# Shaping a minibinder for an archaeal PIN domain nuclease

How do you hold on to a surface where oily side chains and charged ones sit shoulder to shoulder? That is the problem posed by our site on a PIN domain nuclease from a Thermoprotei archaeon. Its helices offer leucines and aromatic rings to pack against, but among them lie acids and bases that prefer water or a polar partner.

Here is the target: MVRKTKAVIVDTYAIMADLKGEAPSKAIKYLDMIRLGRIEGYLHYLIVYELVYHWRKGRLPFKDQRELREFVNTYFKLIDISLDVALEASQVKIIGDRLLQKARDLKLKKRKLSIADVMSITLALKYGVPVITGDIDLSYVAKNLGIEVLW

And here is our 69-residue starting minibinder: MNEFEKIAAEILKIAYSGDLSKIEDYLSENPGISKIQAQIGMRKALKKGGDVELHERILNIIREYYARQ

A model of the two together, with the target as the first chain:
Amino acid sequence: MVRKTKAVIVDTYAIMADLKGEAPSKAIKYLDMIRLGRIEGYLHYLIVYELVYHWRKGRLPFKDQRELREFVNTYFKLIDISLDVALEASQVKIIGDRLLQKARDLKLKKRKLSIADVMSITLALKYGVPVITGDIDLSYVAKNLGIEVLW
Amino acid sequence: MNEFEKIAAEILKIAYSGDLSKIEDYLSENPGISKIQAQIGMRKALKKGGDVELHERILNIIREYYARQ
């Protein structure tokens, strides 16, 4: 029996790639399902912070803050980082950084998870949902923890 | 009705008239409309109820139009 995805976590990397027209076909498929309301797209508030930061630095094509706000509110469900999630995130950070250190790929061995990546992984585990991302650190750790990565 | 909703209303008016090819004409005649604005408008309209298959066709038209710009 094939599981049907009902929701996905989307990170900053995926949103930026999509807005630049650089997302691969698999990511576009799932992002289009979000646009059509066929699945839920989850963002946590650290992703919102990163999007606004990149936009203020001139890296995103929103005409103004209203357009960015409408993009976030129209497409995504903003999910909270509860106390329980924050407590679990510290262990995810420890495990994730150790996984990167042990990776065969030298590019990964020198990397550590950002706090936003840690929260994306922790929330994906909590909700049992995949992640849309092209970030190699997040992708590697997520896959090792049994999280599906849609890229 | 805000600008996103107005854009979507015009696109849907065209689509329900049965001539989806005219959507590109509307976008070309209104160069101040961005891809993001049109996409947001269409999602807002779909949330109020609508034909998902029609909206999927419209989103493809919007994407293809702006890709050629």
């Amino acid at each position: 029996m094939v599981r049907k995805t009902k929701a996905v976590i989307v990170d900053t990397y995926a949103i930026m790639a999509d807005l630049k027209g650089e997302a691969p076909s698999k990511a576009i498929k799932y992002l289009d399902m979000i646009r059509l309301g066929r699945i839920e797209g989850y963002l946590h508030y650290l992703i919102v912070y990163e999007l606004v930061y990149h936009w203020r630095k001139g890296r995103l094509p929103f005409k103004d803050q209203r357009e960015l706000r409408e993009f976030v509110n129209t497409y995504f469900k903003l999910i909270d980082i509860s106390l329980d999630v924050a407590l679990e995130a510290s262990q995810v950070k420890i495990i994730g950084d150790r996984l990167l250190q042990k990776a065969r790929d030298l590019k990964l061995k020198k990397r550590k998870l950002s706090i936003a990546d840690v929260m994306s992984i922790t929330l994906a585990l909590k909700y049992g949902v995949p992640v849309i991302t092209g970030d190699i650190d997040l992708s590697y750790v997520a896959k090792n923890l049994g999280i599906e990565v849609l890229w | 009705m805000n600008e996103f909703e107005k854009i979507a209303a015009e696109i849907l008016k065209i689509a329900y008239s049965g001539d989806l090819s005219k959507i590109e004409d509307y976008l070309s005649e209104n160069p101040g409309i961005s891809k993001i604005q049109a996409q947001i408008g269409m999602r807002k309209a779909l949330k109020k109820g609508g034909d998902v298959e029609l909206h999927e066709r419209i989103l493809n038209i919007i994407r293809e139009y702006y890709a050629r710009q």

Every structure and every effect on binding that follows is inferred by computation, and none is observed in an experiment.

At the start, the binder's third helix lays Ile36, Ile40 and Arg43 across the site, with Ile40 against the target's Glu70, Phe71 and Thr74. Its first helix meets the target's Arg66 and Glu70, and its fourth reaches the target's Asp32, Leu36 and Arg38. In each round, a script mutates the best design so far, which we call the parent sequence, and we compare the two.

## Round 1: R43N/E56D

We begin with R43N in the third helix and E56D in the fourth, and the pair comes out far behind in the prediction. The binder's Arg43 lies against the target's Arg35, Thr74 and Tyr75 and hydrogen bonds to the Arg35 backbone. Its Glu56 rests on the target's Leu36 and forms a salt bridge with Arg38. The variant has no reliable placement. Both replacements are shorter and may fall short of their partners, but we cannot divide the blame.

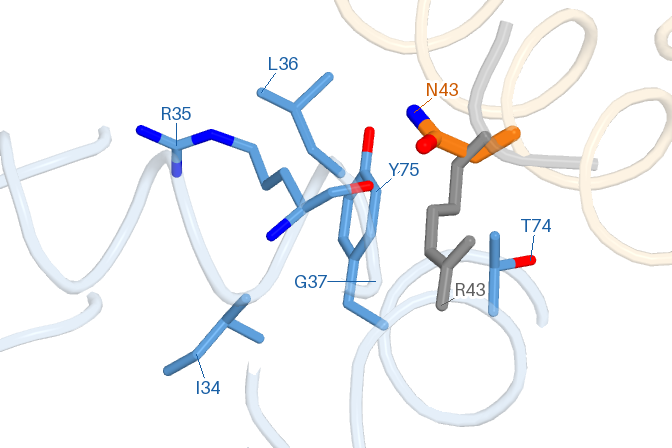
R43N near the target's Arg35, Thr74 and Tyr75, with the old side chain in gray, the new one in orange and target residues in blue. Each close-up shows one of several predicted models, with close polar atoms joined by dashes; the text goes by what most predictions agree on, which may be fewer bonds.

## Round 2: F4Y/G32S

F4Y in the first helix, together with G32S in a loop, comes out ahead in the prediction. The binder's Tyr4 keeps the phenylalanine's packing on the target's Glu70 and adds a hydrogen bond to Glu67. Meanwhile, the hydrogen bonds from the binder's Gly32 backbone and Gln37 to the target's Lys63 disappear, and Ser32 finds no lasting partner. A hydroxyl beside an acid is an appealing explanation, though neither mutation is tested alone. Both enter the parent sequence.

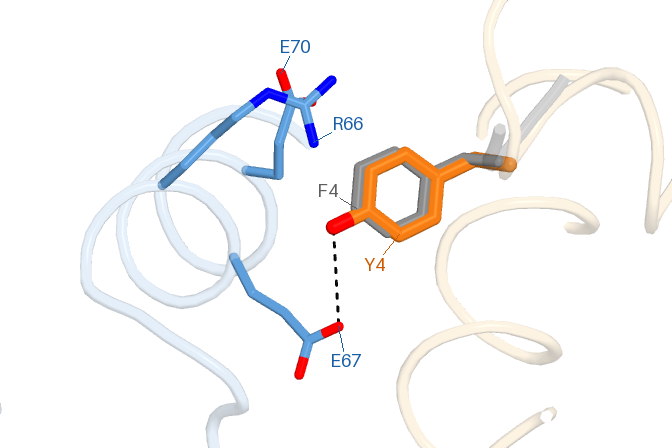
F4Y beside the target's Arg66, Glu67 and Glu70.

## Round 3: R43M

With R43M, the design moves far ahead in the prediction. Methionine covers the same target residues as arginine: Arg35, Thr74 and Tyr75. It is also long and flexible, so the likely benefit is keeping that fit while removing a positive charge beside the target's Arg35.

The neighbors adjust too. The binder's Gln39 now leans on the target's Arg35 and bonds to Tyr75 through its side chain instead of its backbone. The binder's Gln37 gains a hydrogen bond to the target's Glu67, which Ile36 stops touching. We carry Met43 forward.

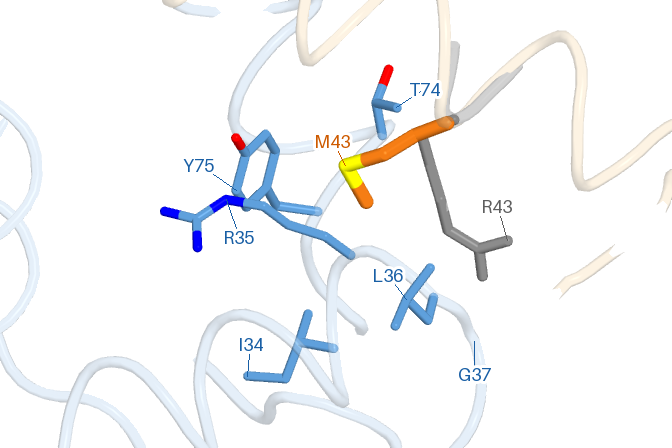
R43M among the target's Arg35, Thr74 and Tyr75.

## Round 4: Y4K/K44Y

The combination Y4K/K44Y falls far behind the parent sequence in the prediction. It removes the binder's Tyr4 ring from the target's Glu67 and Glu70, along with the salt bridge from the third helix's Lys44 to Glu70. No trustworthy pose emerges. Apparently, swapping the positions of a ring and a positive charge does not satisfy these acids.

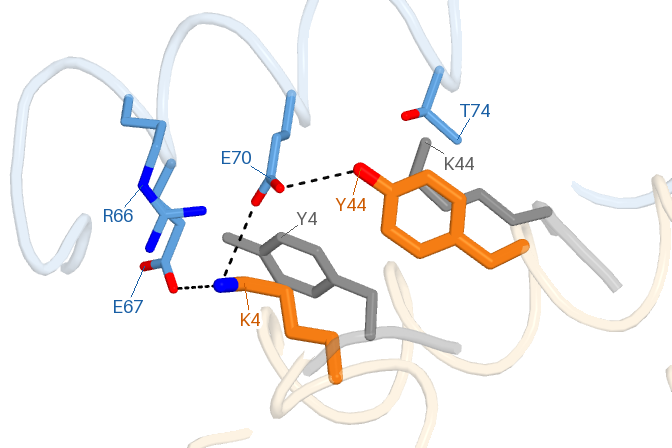
Y4K/K44Y with the target's Arg66, Glu67, Glu70 and Thr74.

## Round 5: L46W

Next is L46W, in the third helix, and the prediction puts it far behind. Like leucine, the tryptophan packs against the target's Leu36, and it even adds a hydrogen bond to that residue's backbone. Elsewhere, the binder's Ile36 regains the target's Glu67, but Gln37 loses its bond to that acid and Gln39 leaves the target's Arg35. The bulky ring may shift the helix at a cost that its new bond cannot repay.

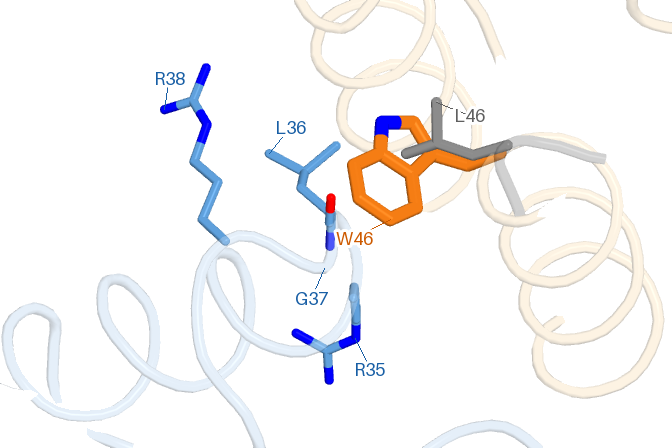
L46W next to the target's Arg35, Leu36 and Arg38.

## Round 6: H55L

H55L, in the fourth helix, lands far behind in the prediction. Histidine and leucine both only graze the target's Leu36, so the local contacts do not explain this. The binder's Gln37 does lose its bond to the target's Glu67, and its Leu59 comes off Arg35, which hints at an indirect effect on how the helices sit.

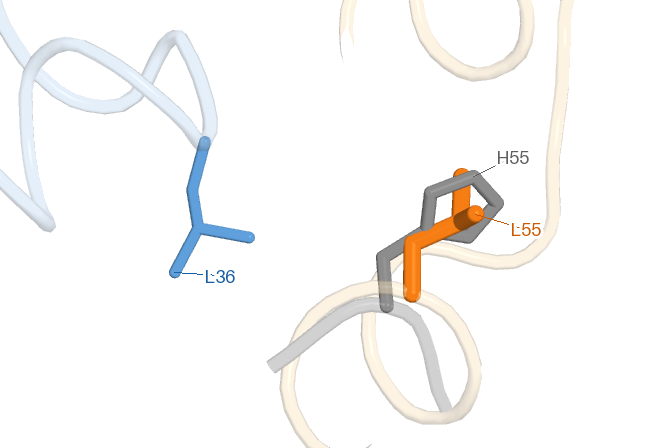
H55L near the target's Leu36.

## Round 7: K44E/L59K

For K44E/L59K, the prediction is a large step backward. In the parent sequence, Lys44 pairs with the target's Glu70, and the fourth helix's Leu59 lies on the target's Arg35 and Leu36. The variant cannot be placed with confidence. Repulsion is a plausible cause at either position, since an acid would face an acid and a lysine would approach an arginine.

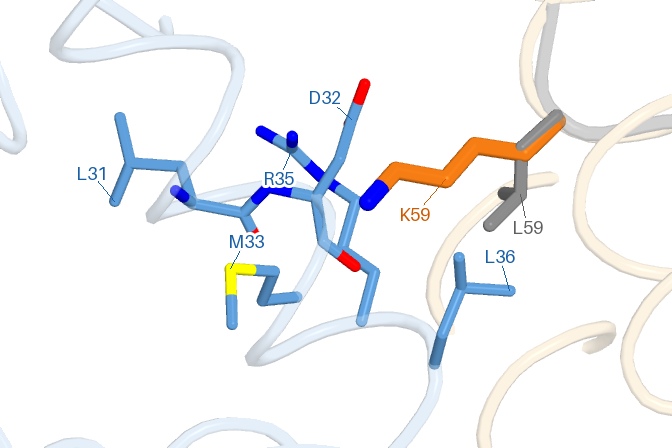
L59K near the target's Asp32, Arg35 and Leu36, with the variant overlaid on the earlier design's pose.

## Round 8: M43F

M43F comes out far behind in the prediction. Where the binder's methionine fits among the target's Arg35, Thr74 and Tyr75, phenylalanine yields no dependable pose. Being nonpolar is apparently not enough: a rigid ring probably cannot follow a contour that a flexible chain can.

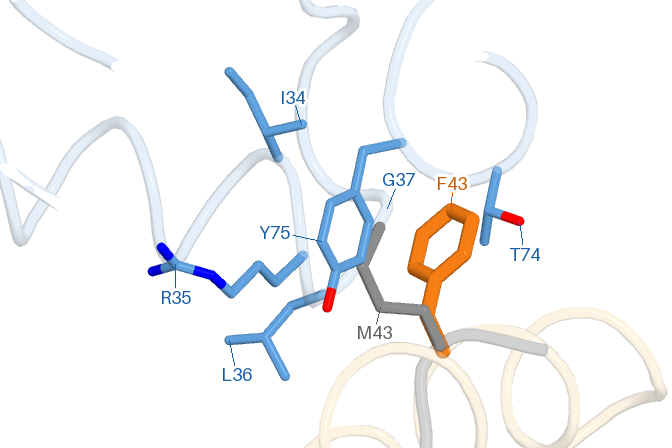
M43F with the target's Arg35, Thr74 and Tyr75.

## Round 9: K47R/L59M

Together, K47R and L59M leave the design behind in the prediction. In the third helix, Arg47 keeps the lysine's hydrogen bond to the backbone of the target's Thr74 and adds packing on that residue. The binder's Met59 stays on the target's Arg35 but gives up Leu36. That lost nonpolar contact could outweigh the gain, although the pair does not let us separate them.

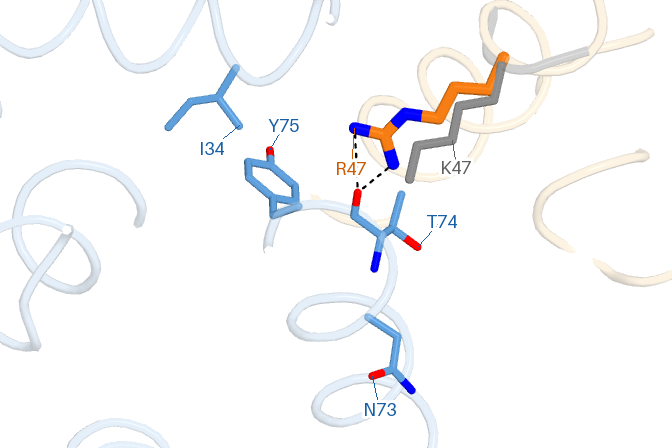
K47R beside the target's Asn73, Thr74 and Tyr75.

## Round 10: Y4N/K44T

Y4N/K44T trails the parent sequence by a wide margin in the prediction. The binder's Asn4 hydrogen bonds to the target's Glu70, but the tyrosine's packing there and its bond to Glu67 are gone. The binder's Thr44 merely brushes the target's Thr74, with no salt bridge to Glu70. The binder's Gln37 also lets go of Glu67. Its Glu3 moves away from that same acid, but any relief from repulsion seems too small to compensate.

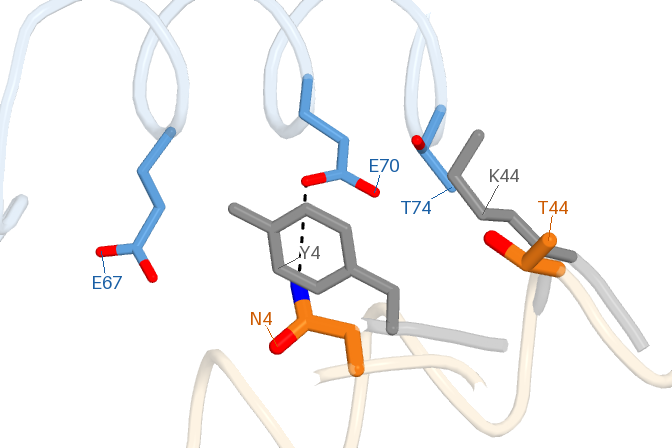
Y4N/K44T with the target's Glu67, Glu70 and Thr74.

## Round 11: I40H

When we make I40H, the design drops far behind in the prediction. The binder's Ile40 sits at the heart of the interface, against the target's Glu70, Phe71 and Thr74, and with histidine the pose becomes uncertain. A flat, polar ring is presumably a poor substitute for branched hydrocarbon beside the target's Phe71.

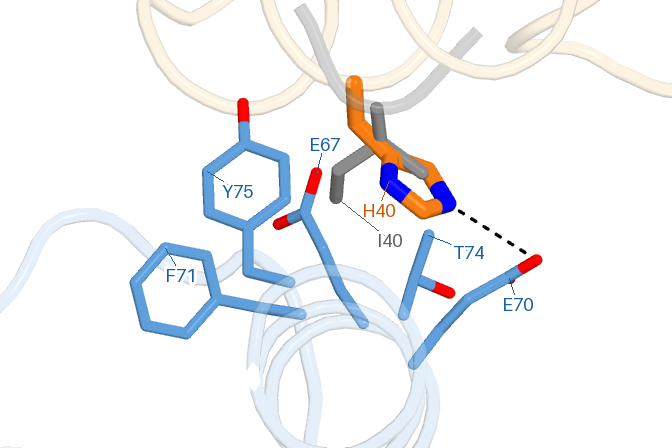
I40H among the target's Glu70, Phe71, Thr74 and Tyr75.

## Round 12: K44A

K44A on its own comes out behind in the prediction. The salt bridge to the target's Glu70 disappears, leaving alanine only a glancing contact with Thr74, and no other contact changes. This isolates the lysine's value and suggests that losing it contributes to the setbacks in the earlier pairs that replace it.

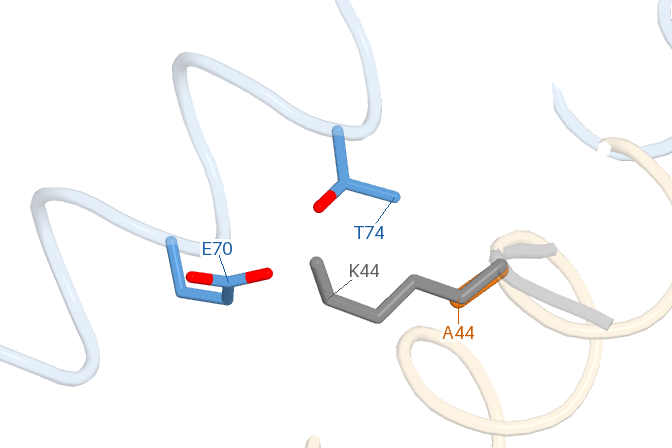
K44A near the target's Glu70 and Thr74.

## Round 13: K35Y

K35Y, in the third helix, comes out about level in the prediction. The binder's lysine skims the target's Asp18, Leu19 and Gly21, while tyrosine skims the target's Arg35 instead. The binder's Leu59 picks up the target's Asp32, and its Gln39 loses Arg35 and Tyr75. These changes may offset one another, or simply matter little. The parent sequence keeps its lysine.

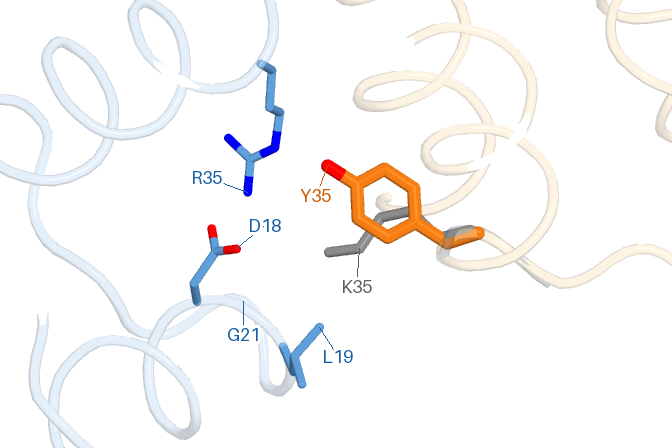
K35Y with the target's Asp18, Leu19, Gly21 and Arg35.

## Round 14: M43E

The prediction places M43E far behind. You might expect a glutamate to pair with the target's Arg35, yet no convincing pose appears. Methionine's contacts with the target's Arg35, Thr74 and Tyr75 suggest a sheltered spot, where a carboxylate would pay heavily for giving up its water.

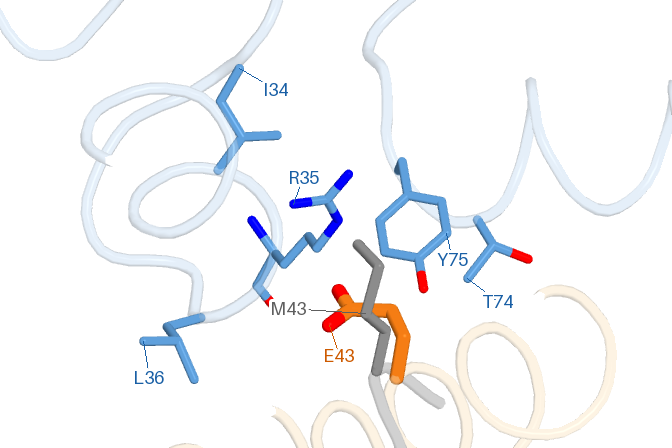
M43E among the target's Arg35, Thr74 and Tyr75.

## Round 15: M43R/H55N

M43R/H55N ends up far behind in the prediction. The binder's Arg43 retains the packing and hydrogen bonds to the backbone of the target's Arg35, while its Asn55 settles more closely on the target's Leu36 than histidine does. Nearby, round 3 largely runs in reverse: the binder's Gln39 returns to a backbone bond with the target's Tyr75, and Ile36 touches the target's Glu67 as Gln37 releases it. This fits a preference for methionine, though H55N may share the responsibility.

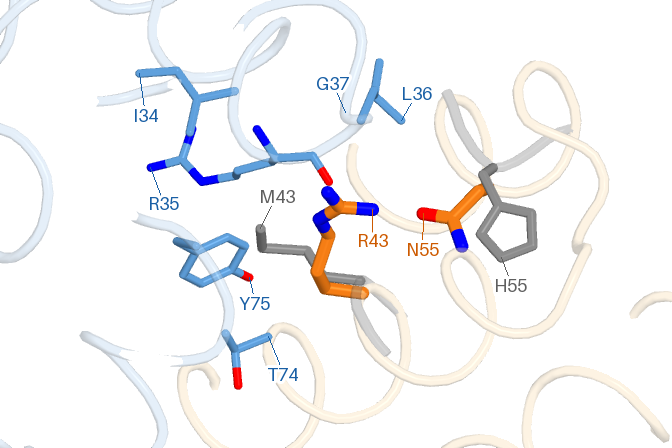
M43R/H55N with the target's Arg35, Leu36, Thr74 and Tyr75.

## Round 16: I36K

With I36K, the design slips far behind in the prediction. The binder's isoleucine nestles against the target's Leu19, Phe71 and Tyr75, and the lysine variant has no well-defined placement. Pushing a charge into this hydrophobic cluster is the likely difficulty, even with the target's Glu67 nearby.

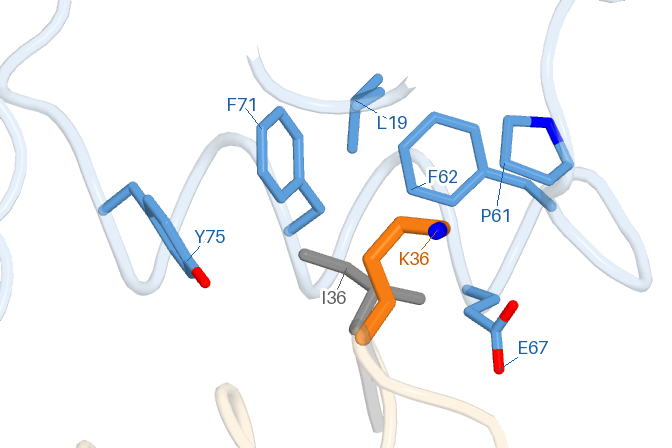
I36K near the target's Leu19, Phe62, Glu67, Phe71 and Tyr75.

## Round 17: R63E

Reversing a charge in the fourth helix, R63E comes out behind in the prediction. The binder's Arg63 packs on the target's Ile28 and forms a salt bridge with Asp32, despite lying near the target's Arg35. Glutamate makes no persistent contact, and the binder's Gln39 also comes off Arg35. The arginine's partners seem worth more than the repulsion costs.

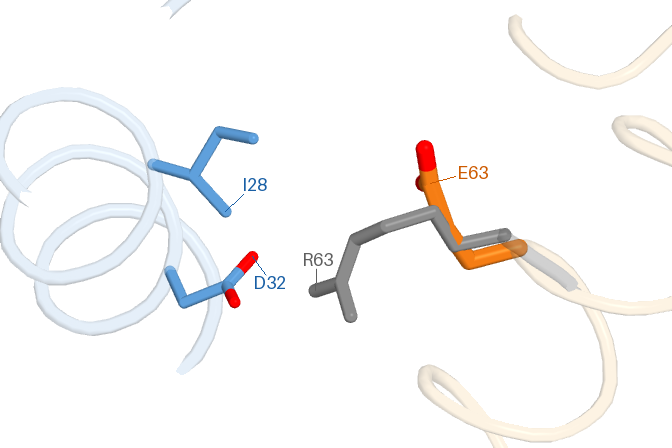
R63E beside the target's Ile28 and Asp32.

## Round 18: V52Q

V52Q, also in the fourth helix, finishes behind the parent sequence in the prediction. Valine makes only light contact with the target's Leu36 and Arg38, whereas glutamine hydrogen bonds to Arg38 and the Leu36 backbone. The contacts alone do not account for the result. Perhaps bonds at this edge gain little over those that water already supplies.

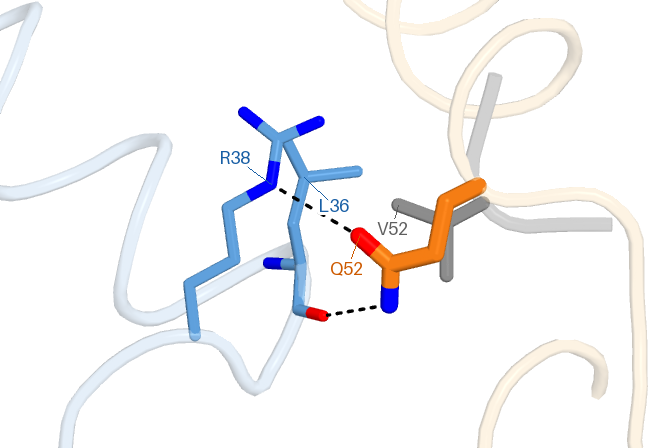
V52Q next to the target's Leu36 and Arg38.

## Round 19: Q37S

Q37S, in the third helix, comes out ahead in the prediction. The binder's glutamine hydrogen bonds to the target's Glu67, which serine hardly reaches, but the binder's Tyr4 now packs on that acid as well as bonding to it. The smaller side chain may give the ring room to settle. Serine joins the parent sequence.

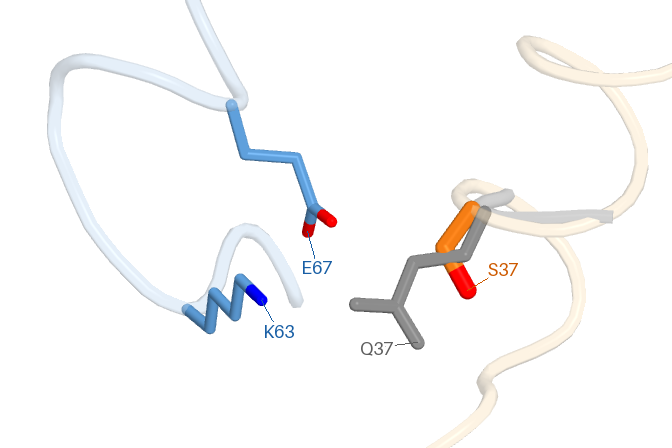
Q37S near the target's Lys63 and Glu67.

## F4Y/G32S/Q37S/R43M and the preferences of this site

Our best design carries F4Y/G32S/Q37S/R43M. It comes out far ahead of the start in the prediction, and its interface is modelled with confidence.

Here is its sequence: MNEYEKIAAEILKIAYSGDLSKIEDYLSENPSISKISAQIGMMKALKKGGDVELHERILNIIREYYARQ

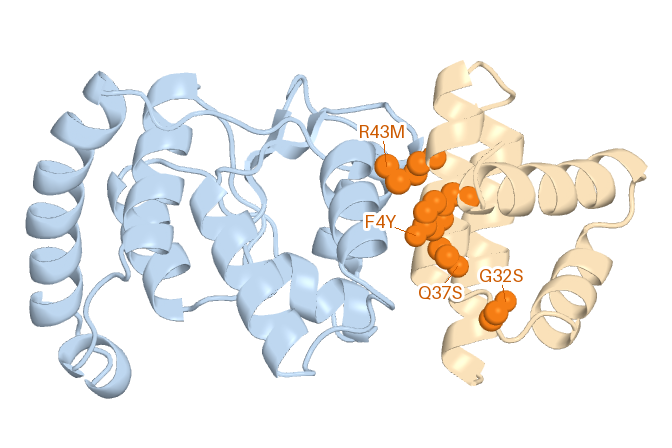
The whole final complex, with the target in pale blue, the binder in pale orange and the side chains that differ from the start as orange spheres.

So what does this target want? The predictions favor a nonpolar center on the binder's third helix, with Ile36 against the target's Leu19, Phe71 and Tyr75, and Ile40 against its Glu70, Phe71 and Thr74. Binder position 43 does best with methionine, which is long, flexible and uncharged. Beside the target's Leu36, the favored design keeps modest hydrocarbon side chains at binder positions 46, 52 and 59.

Around that center, the predictions favor matched charges: binder Lys44 for the target's Glu70, and binder Arg63 for its Asp32. The binder's Glu56 pairs with the target's Arg38 and its Lys47 with the Thr74 backbone, though neither is tested alone. Near the target's Glu67, the favored arrangement is a tyrosine at binder position 4 with a small serine at 37.

The predictions argue against charged or polar groups in the center, large rings at binder positions 43 and 46, and replacing the binder's His55, however slight its contact looks. Above all, they favor a good fit for the whole interface over an extra hydrogen bond at any one spot.